The binder covers a patch of strands and adjoining loops on a translation elongation factor EFTu-like domain-containing protein. The strands present aromatic and aliphatic side chains among a few charged ones, while the loops are largely polar.

Target sequence: MEVEVGVVEHYFGKIQVAAIRILNGTLKVGEKIRIKGATTDFTQGITSMQIEHNSVEEAKEGDVIGVKVIDRVREGDRVYKVIEE

Starting antibody Fv: VH: QVQLVQSGAEVKKPGASVKVSCKASGYTFTNNDINWVRQATGQGLEWMGWIFEPLDYTGYAQKFQGRVTMTRNTSISTAYMELSSLRSEDTAVYYCARRVDKPGSYAFAYWGQGTTVTVSS VL: QSVLTQPPSVSAAPGQKVTISCSGSSSKLAGQDFSWYQQLPGTAPKLLIYDNNKRASGIPDRFSGSKSGTSATLGITGLQTGDEADYYCGTGLDLNGEDFVFGGGTKLTVL

Predicted complex (target, then binder):
Amino acid sequence: MEVEVGVVEHYFGKIQVAAIRILNGTLKVGEKIRIKGATTDFTQGITSMQIEHNSVEEAKEGDVIGVKVIDRVREGDRVYKVIEE
Amino acid sequence: QVQLVQSGAEVKKPGASVKVSCKASGYTFTNNDINWVRQATGQGLEWMGWIFEPLDYTGYAQKFQGRVTMTRNTSISTAYMELSSLRSEDTAVYYCARRVDKPGSYAFAYWGQGTTVTVSS
Amino acid sequence: QSVLTQPPSVSAAPGQKVTISCSGSSSKLAGQDFSWYQQLPGTAPKLLIYDNNKRASGIPDRFSGSKSGTSATLGITGLQTGDEADYYCGTGLDLNGEDFVFGGGTKLTVL
């Protein structure tokens, strides 16, 4: 089951970090996300999150987070929280 | 309507630093970055770098790496560009710019009025 | 060696058509989108074209853009004396907007 939680606002290619704005719900370290767009579709765990260069454990609606990603993402790609039943 | 209003002209000596401000107002954008571009008299446009304001992440053109610092104060919607160790070649008009409001498009749609920085002994 | 090469100047009479080229020096630019800017004397640049061929808001349809491989072209039809300006192309050096370069500029003279 997947719940849309955010959108990619930028990809920092040199450090492989996605800037993700949280639009709905929350996101925590240890959860799984799927990032999906026209040229993007993969799932990964979240090992760390940053807000303004500081590590955080949880993000809420309105936050912009930096997340290390395993592959390239693009601005506008949608981010889903993967909920295992 | 989007406006980018920059600080006033500066006269500096070689070896000094200059800090130019760029205050944004108007419609809220989905793209939250400020780019800095300069232009020496009679010369072309030269991209200097950018700041992604929400995360305070920056990228600088190689030519300016080590001399430029881009910062912001989000509570007053203002970005800053500081250039240190000034030389006469740094005499230019300095512009701030924002991207077109379309994800994945990196063209500069909104420009400040420019700030003239003169470096002379 | 310039990454983007433009002719230093072009000229044409009022009412005529002109094109301004922007030639990329690297095959890496084949995947990049180009933008075009007009700079009237004493003013800030103004975006004309983004994403190769999209006109910016308020730009008349006599301005057009196209891309072929690593090169871009700006077209201006129905030239007016008010079009006399410097014109710049620009493109990203990566796919993420983390690096950028302008061409050297082209002075358009309208006779």

All structures and changes in binding are computed, and none has been measured. Binder residues carry H: for the heavy chain or L: for the light, and target residues have no prefix. Numbering runs sequentially along each chain.

The mutant with H:F52I and H:G104S is predicted to perform far worse against the target than the starting design. In CDR-H2, the ring of H:F52 lies against E9, H10, F12 and A19, while in CDR-H3 the backbone of H:G104 hydrogen-bonds to E75. Isoleucine may be a poor substitute for that broad, flat face, but the mutant has no reliable pose and the swaps cannot be separated.

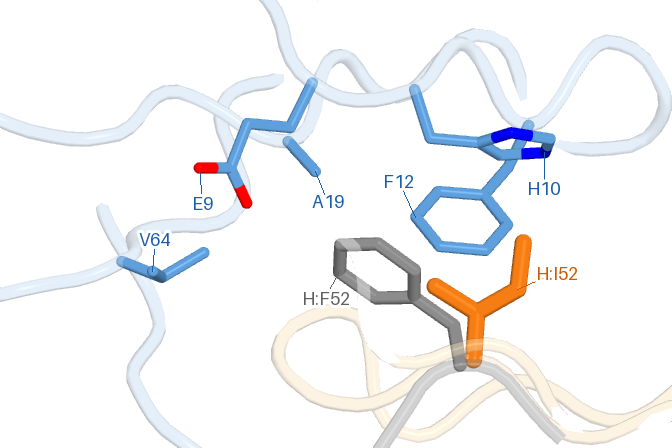
H:F52I laid onto the earlier pose near E9, H10, F12 and A19, with the old side chain gray, the new one orange and target residues blue. Each close-up shows one of several predicted models, with close polar atoms joined by dashes; some don't hold up in repeat predictions, and the text doesn't count them.

I'd call H:W50Q with H:P54F a heavy loser in predicted binding. H:W50 rests on H10 and F12, and H:P54 on V64. One swap removes a large ring, and the other puts bulk where a compact proline constrains the loop. Either could disturb the fit, and the mutant's placement on the target is uncertain.

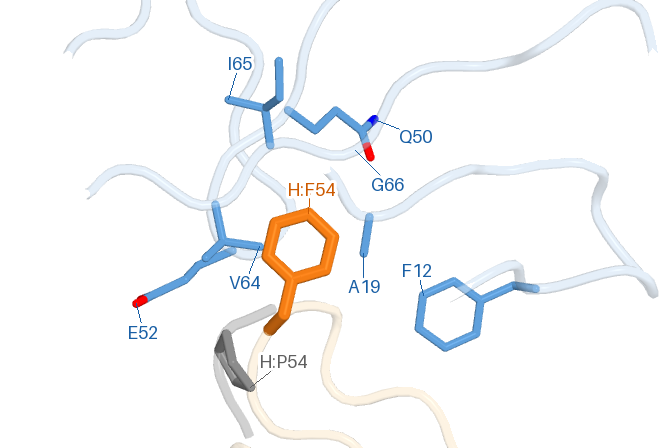
H:P54F with F12, A19, E52 and V64.

If the binder takes H:L55R and H:Y57V, its complex is expected to form far less readily. H:L55 nestles among A19, I51, V64 and I65, while H:Y57 touches F12, I15 and H53 and hydrogen-bonds to Q50. No dependable pose emerges. A charge in a greasy patch and the loss of a ring are both plausible causes.

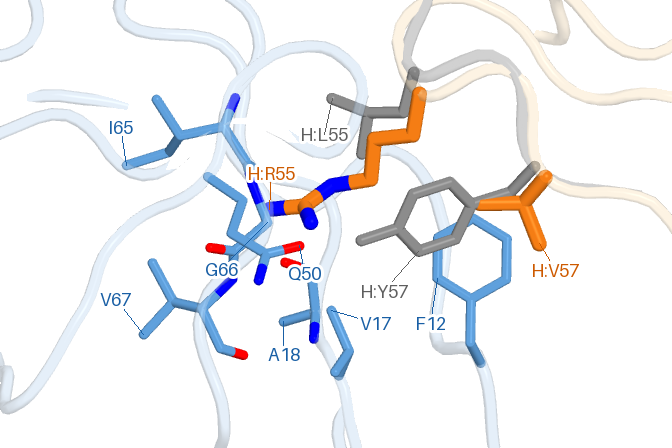
H:L55R and H:Y57V laid onto the earlier pose near F12, Q50 and I65.

The H:Y57D mutant, set against the starting design, is a far weaker binder in prediction. It cannot be placed with confidence either, but here a single swap is responsible. A short, charged aspartate probably cannot replace a ring against the nonpolar F12 and I15.

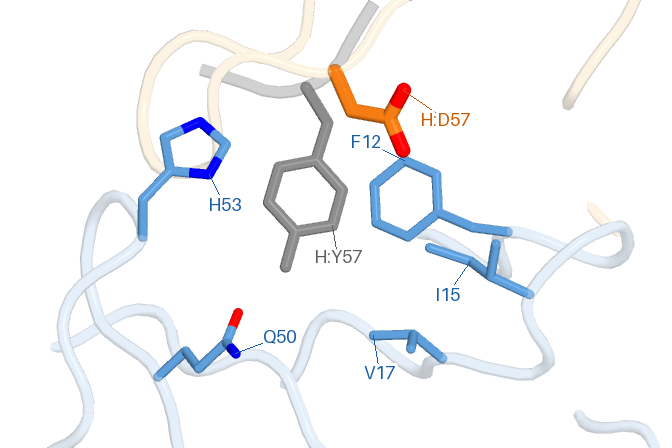
H:Y57D with F12, I15, Q50 and H53.

Carrying H:N32H and L:N96D, the binder falls far short of the starting design in modelled binding. H:N32 in CDR-H1 only grazes E9 and R21. L:N96 in CDR-L3 hydrogen-bonds to R72 and, through its backbone, to H10. Without a trustworthy structure for the mutant, the contacts do not explain the drop.

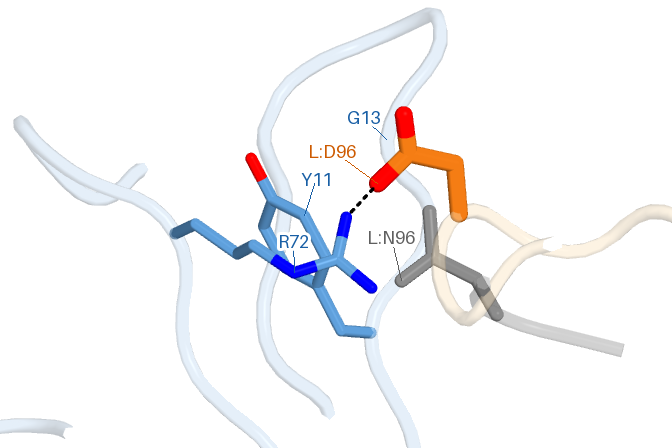
L:N96D with Y11, G13 and R72.

Against the target, H:D56S is predicted to perform about on par with the starting design, which remains the best design so far. Serine keeps the backbone hydrogen bond to H53 but no longer leans on that residue, and H:Y57 loses touch with I15. The aspartate side chain seems to contribute little.

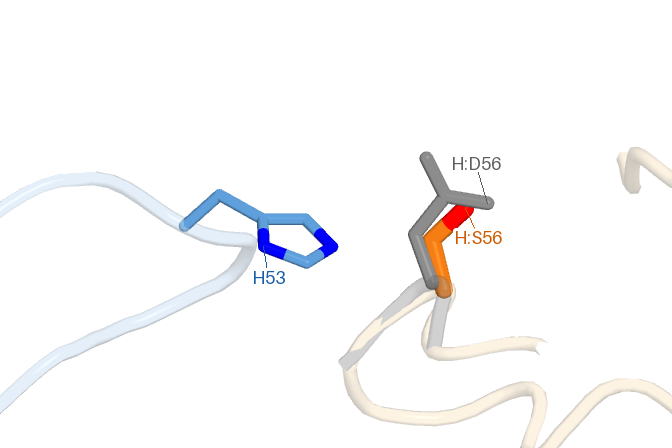
H:D56S beside H53.

I'd call L:G92S with L:N96D a winner for predicted binding, and both swaps are carried forward. L:D96 trades the asparagine's hydrogen bonds for a salt bridge with R72, while neither L:G92 nor L:S92 makes lasting contact. Elsewhere, H:Y106 lets go of E75, and L:E98 loses its hydrogen bond to the G13 backbone. The new charge pair may outweigh these losses, though an indirect effect of the serine is possible. The earlier drop with L:N96D evidently depends on the swap that accompanies it.

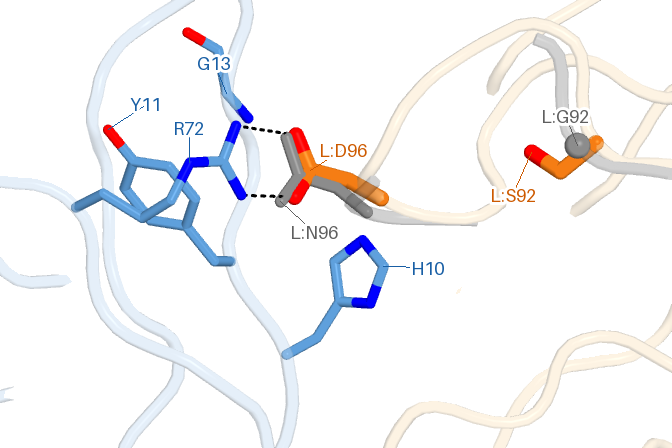
L:N96D and L:G92S with H10, Y11, G13 and R72.

With H:E53V and H:Y57F added, the complex is expected to form more readily, making this the best design so far. H:F57 meets F12, I15 and H53 as the tyrosine does, which suggests that the ring matters and the hydroxyl is dispensable. Neither H:E53 nor H:V53 holds the target steadily, yet H:T30 and H:N31 gain hydrogen bonds to R21. Removing the glutamate may help the neighbouring CDR-H1 settle, but neither swap can take the credit alone.

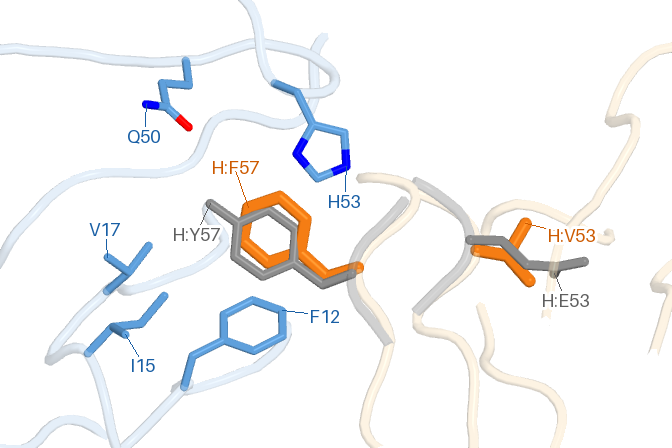
H:Y57F and H:E53V with F12, I15, Q50 and H53.

Set against the best design so far, H:G104Y is computed to be a far weaker binder. Tyrosine retains the backbone hydrogen bond to E75, adds a bond to that residue's backbone and lies against R74. L:D96 also comes into contact with Y11. These gains do not explain the result, though the rigid ring may be costly for CDR-H3 to accommodate.

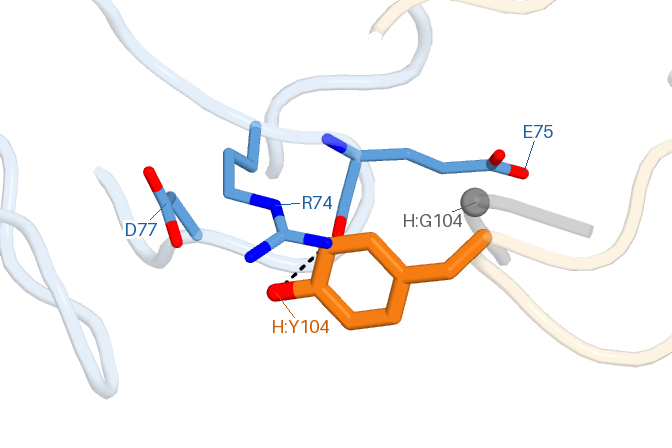
H:G104Y with R74, E75 and D77.

The binder carrying H:D56K and H:G104S underperforms the best design so far in predicted binding. Both positions keep their backbone hydrogen bonds, to H53 and E75 respectively, and L:D96 gains contacts with H10 and Y11. Lysine gives up the packing against H53, but so does the tolerated H:D56S. The cost may therefore come from the lysine's charge or length, or from H:S104.

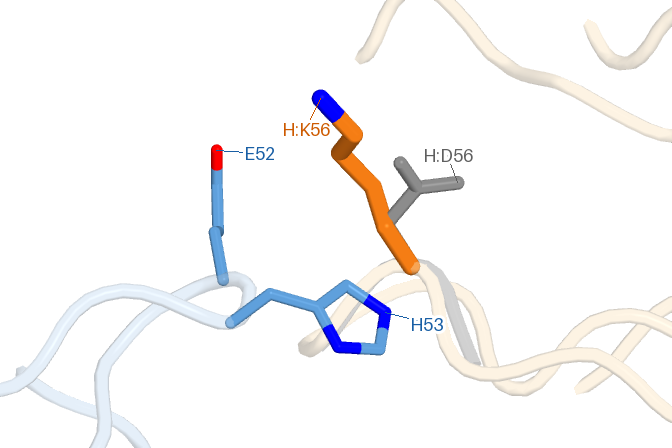
H:D56K with E52 and H53.

The mutant with H:L55H and L:L95I is modelled to perform far worse than the best design so far. Histidine leaves A19, reaches I51 and E52, and hydrogen-bonds to the V64 backbone. Meanwhile H:W50 parts from F12, and H:D56 loses its backbone bond to H53. L:I95 still touches R72 but lacks the leucine's backbone bond to it. A polar ring may unsettle CDR-H2 in this nonpolar patch, although the light-chain swap could share the blame.

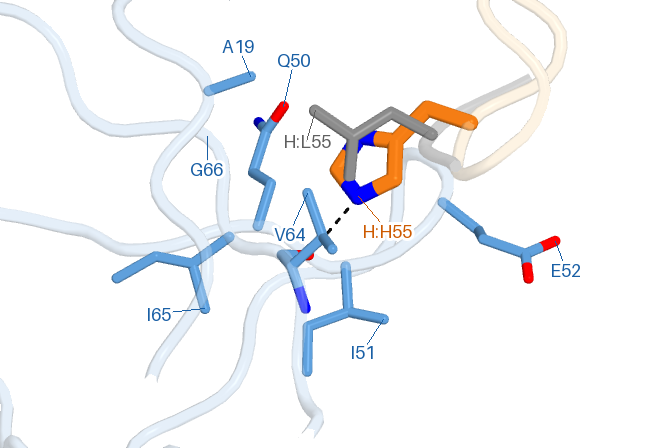
H:L55H with A19, I51, E52, V64 and I65.

I'd call L:G31D roughly neutral for predicted binding, and it is not kept. This CDR-L1 position has no persistent contact as either glycine or aspartate, so the new charge apparently finds no partner on the target.

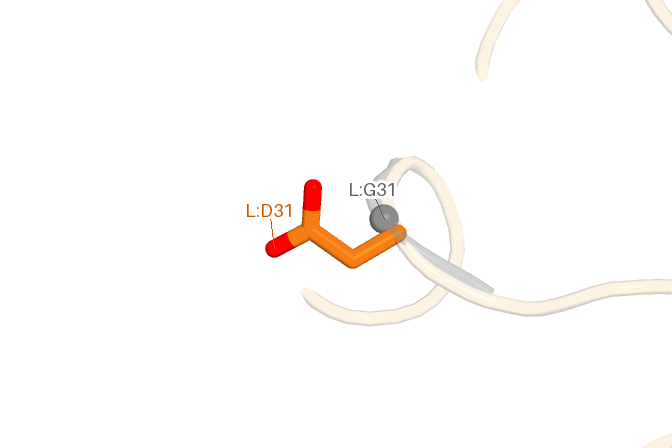
L:G31D, with no target residue close enough to draw.

If the binder takes H:G104R, the complex is expected to form about as readily as with the best design so far, so glycine stays. Arginine keeps the backbone bond to E75, adds a bond to its backbone and rests against R74. That also brings two positive charges together, which may cancel the benefit.

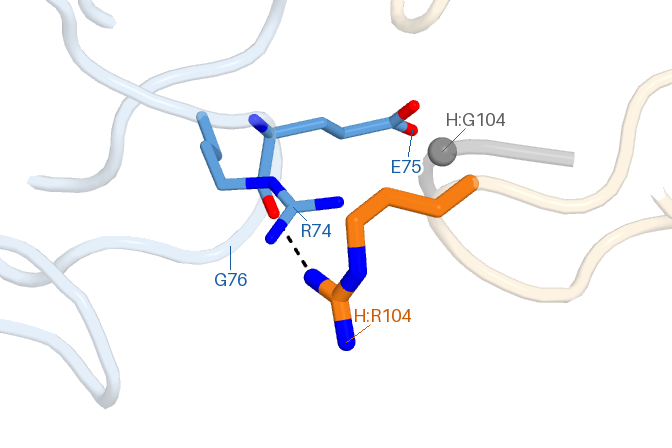
H:G104R with R74, E75 and G76.

The H:G104N mutant, set against the best design so far, is a stronger predicted binder and is kept. Asparagine makes the same kinds of hydrogen bond to E75 as tyrosine and arginine, and it fits against both R74 and E75. Being small and neutral, it probably gains this contact without the ring's bulk or the arginine's repulsion.

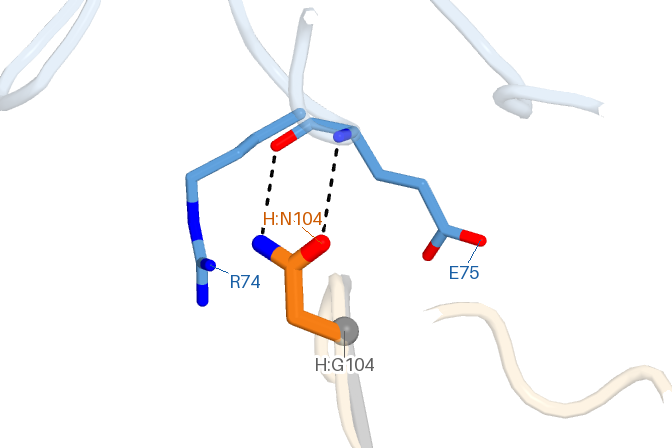
H:G104N with R74 and E75.

Carrying H:F52Y and H:L55I, the binder underperforms the best design so far in computed binding. H:Y52 holds on to H10, F12 and A19 and adds a hydrogen bond to E9. H:I55 keeps V64 but exchanges A19 and I65 for F12 and a backbone bond to H53, while H:D56 stops leaning on H53. Isoleucine's branching may suit the patch less well than leucine's, or the new hydroxyl may be costly to bury.

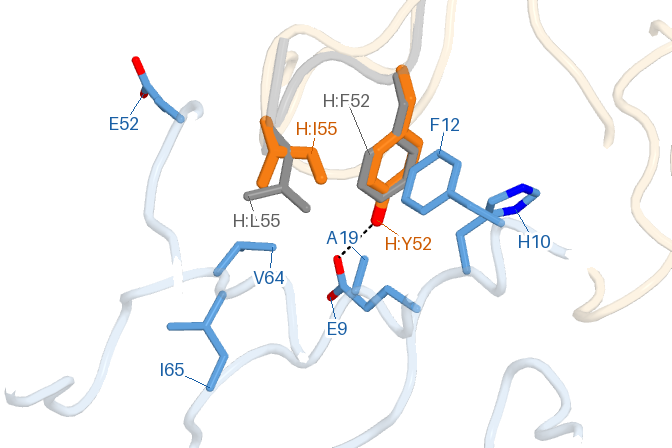
H:L55I and H:F52Y with E9, F12, A19, V64 and I65.

The best design overall carries H:E53V, H:Y57F, H:G104N, L:G92S and L:N96D. It is predicted to bind far better than the starting design, and its interface is modelled with confidence.

Final sequence: VH: QVQLVQSGAEVKKPGASVKVSCKASGYTFTNNDINWVRQATGQGLEWMGWIFVPLDFTGYAQKFQGRVTMTRNTSISTAYMELSSLRSEDTAVYYCARRVDKPNSYAFAYWGQGTTVTVSS VL: QSVLTQPPSVSAAPGQKVTISCSGSSSKLAGQDFSWYQQLPGTAPKLLIYDNNKRASGIPDRFSGSKSGTSATLGITGLQTGDEADYYCGTSLDLDGEDFVFGGGTKLTVL

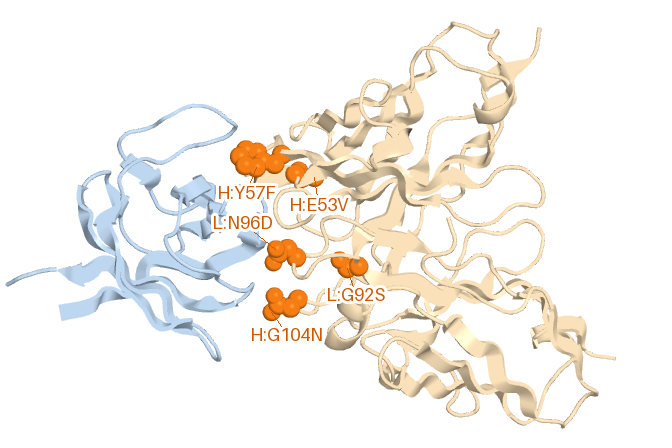
The whole final complex, with the target pale blue, the binder pale orange and side chains that differ from the start as orange spheres.

Against this target, the predictions favor a nonpolar CDR-H2. Aromatic rings at H:W50, H:F52 and H:F57 surround F12, compact H:P54 meets V64, and H:L55 covers A19, V64 and I65. Around this core, they favor complementary charges: L:D96 with the target's R72, framework residue H:R72 with E52, and H:R99 with E75. Backbone hydrogen bonds tie H:D56 to H53 and L:L95 to R72, and the small, neutral amide of H:N104 suits the loop at R74 and E75.

The clearest things to avoid are aspartate in place of the H:F57 ring and tyrosine in place of H:N104. Charged, polar or differently branched replacements for H:L55 also look unfavorable, as does removing the rings of H:W50 or H:F52, though that evidence comes only from paired swaps. Added contacts alone do not ensure better predicted binding, since the side chain's size and charge also appear to matter.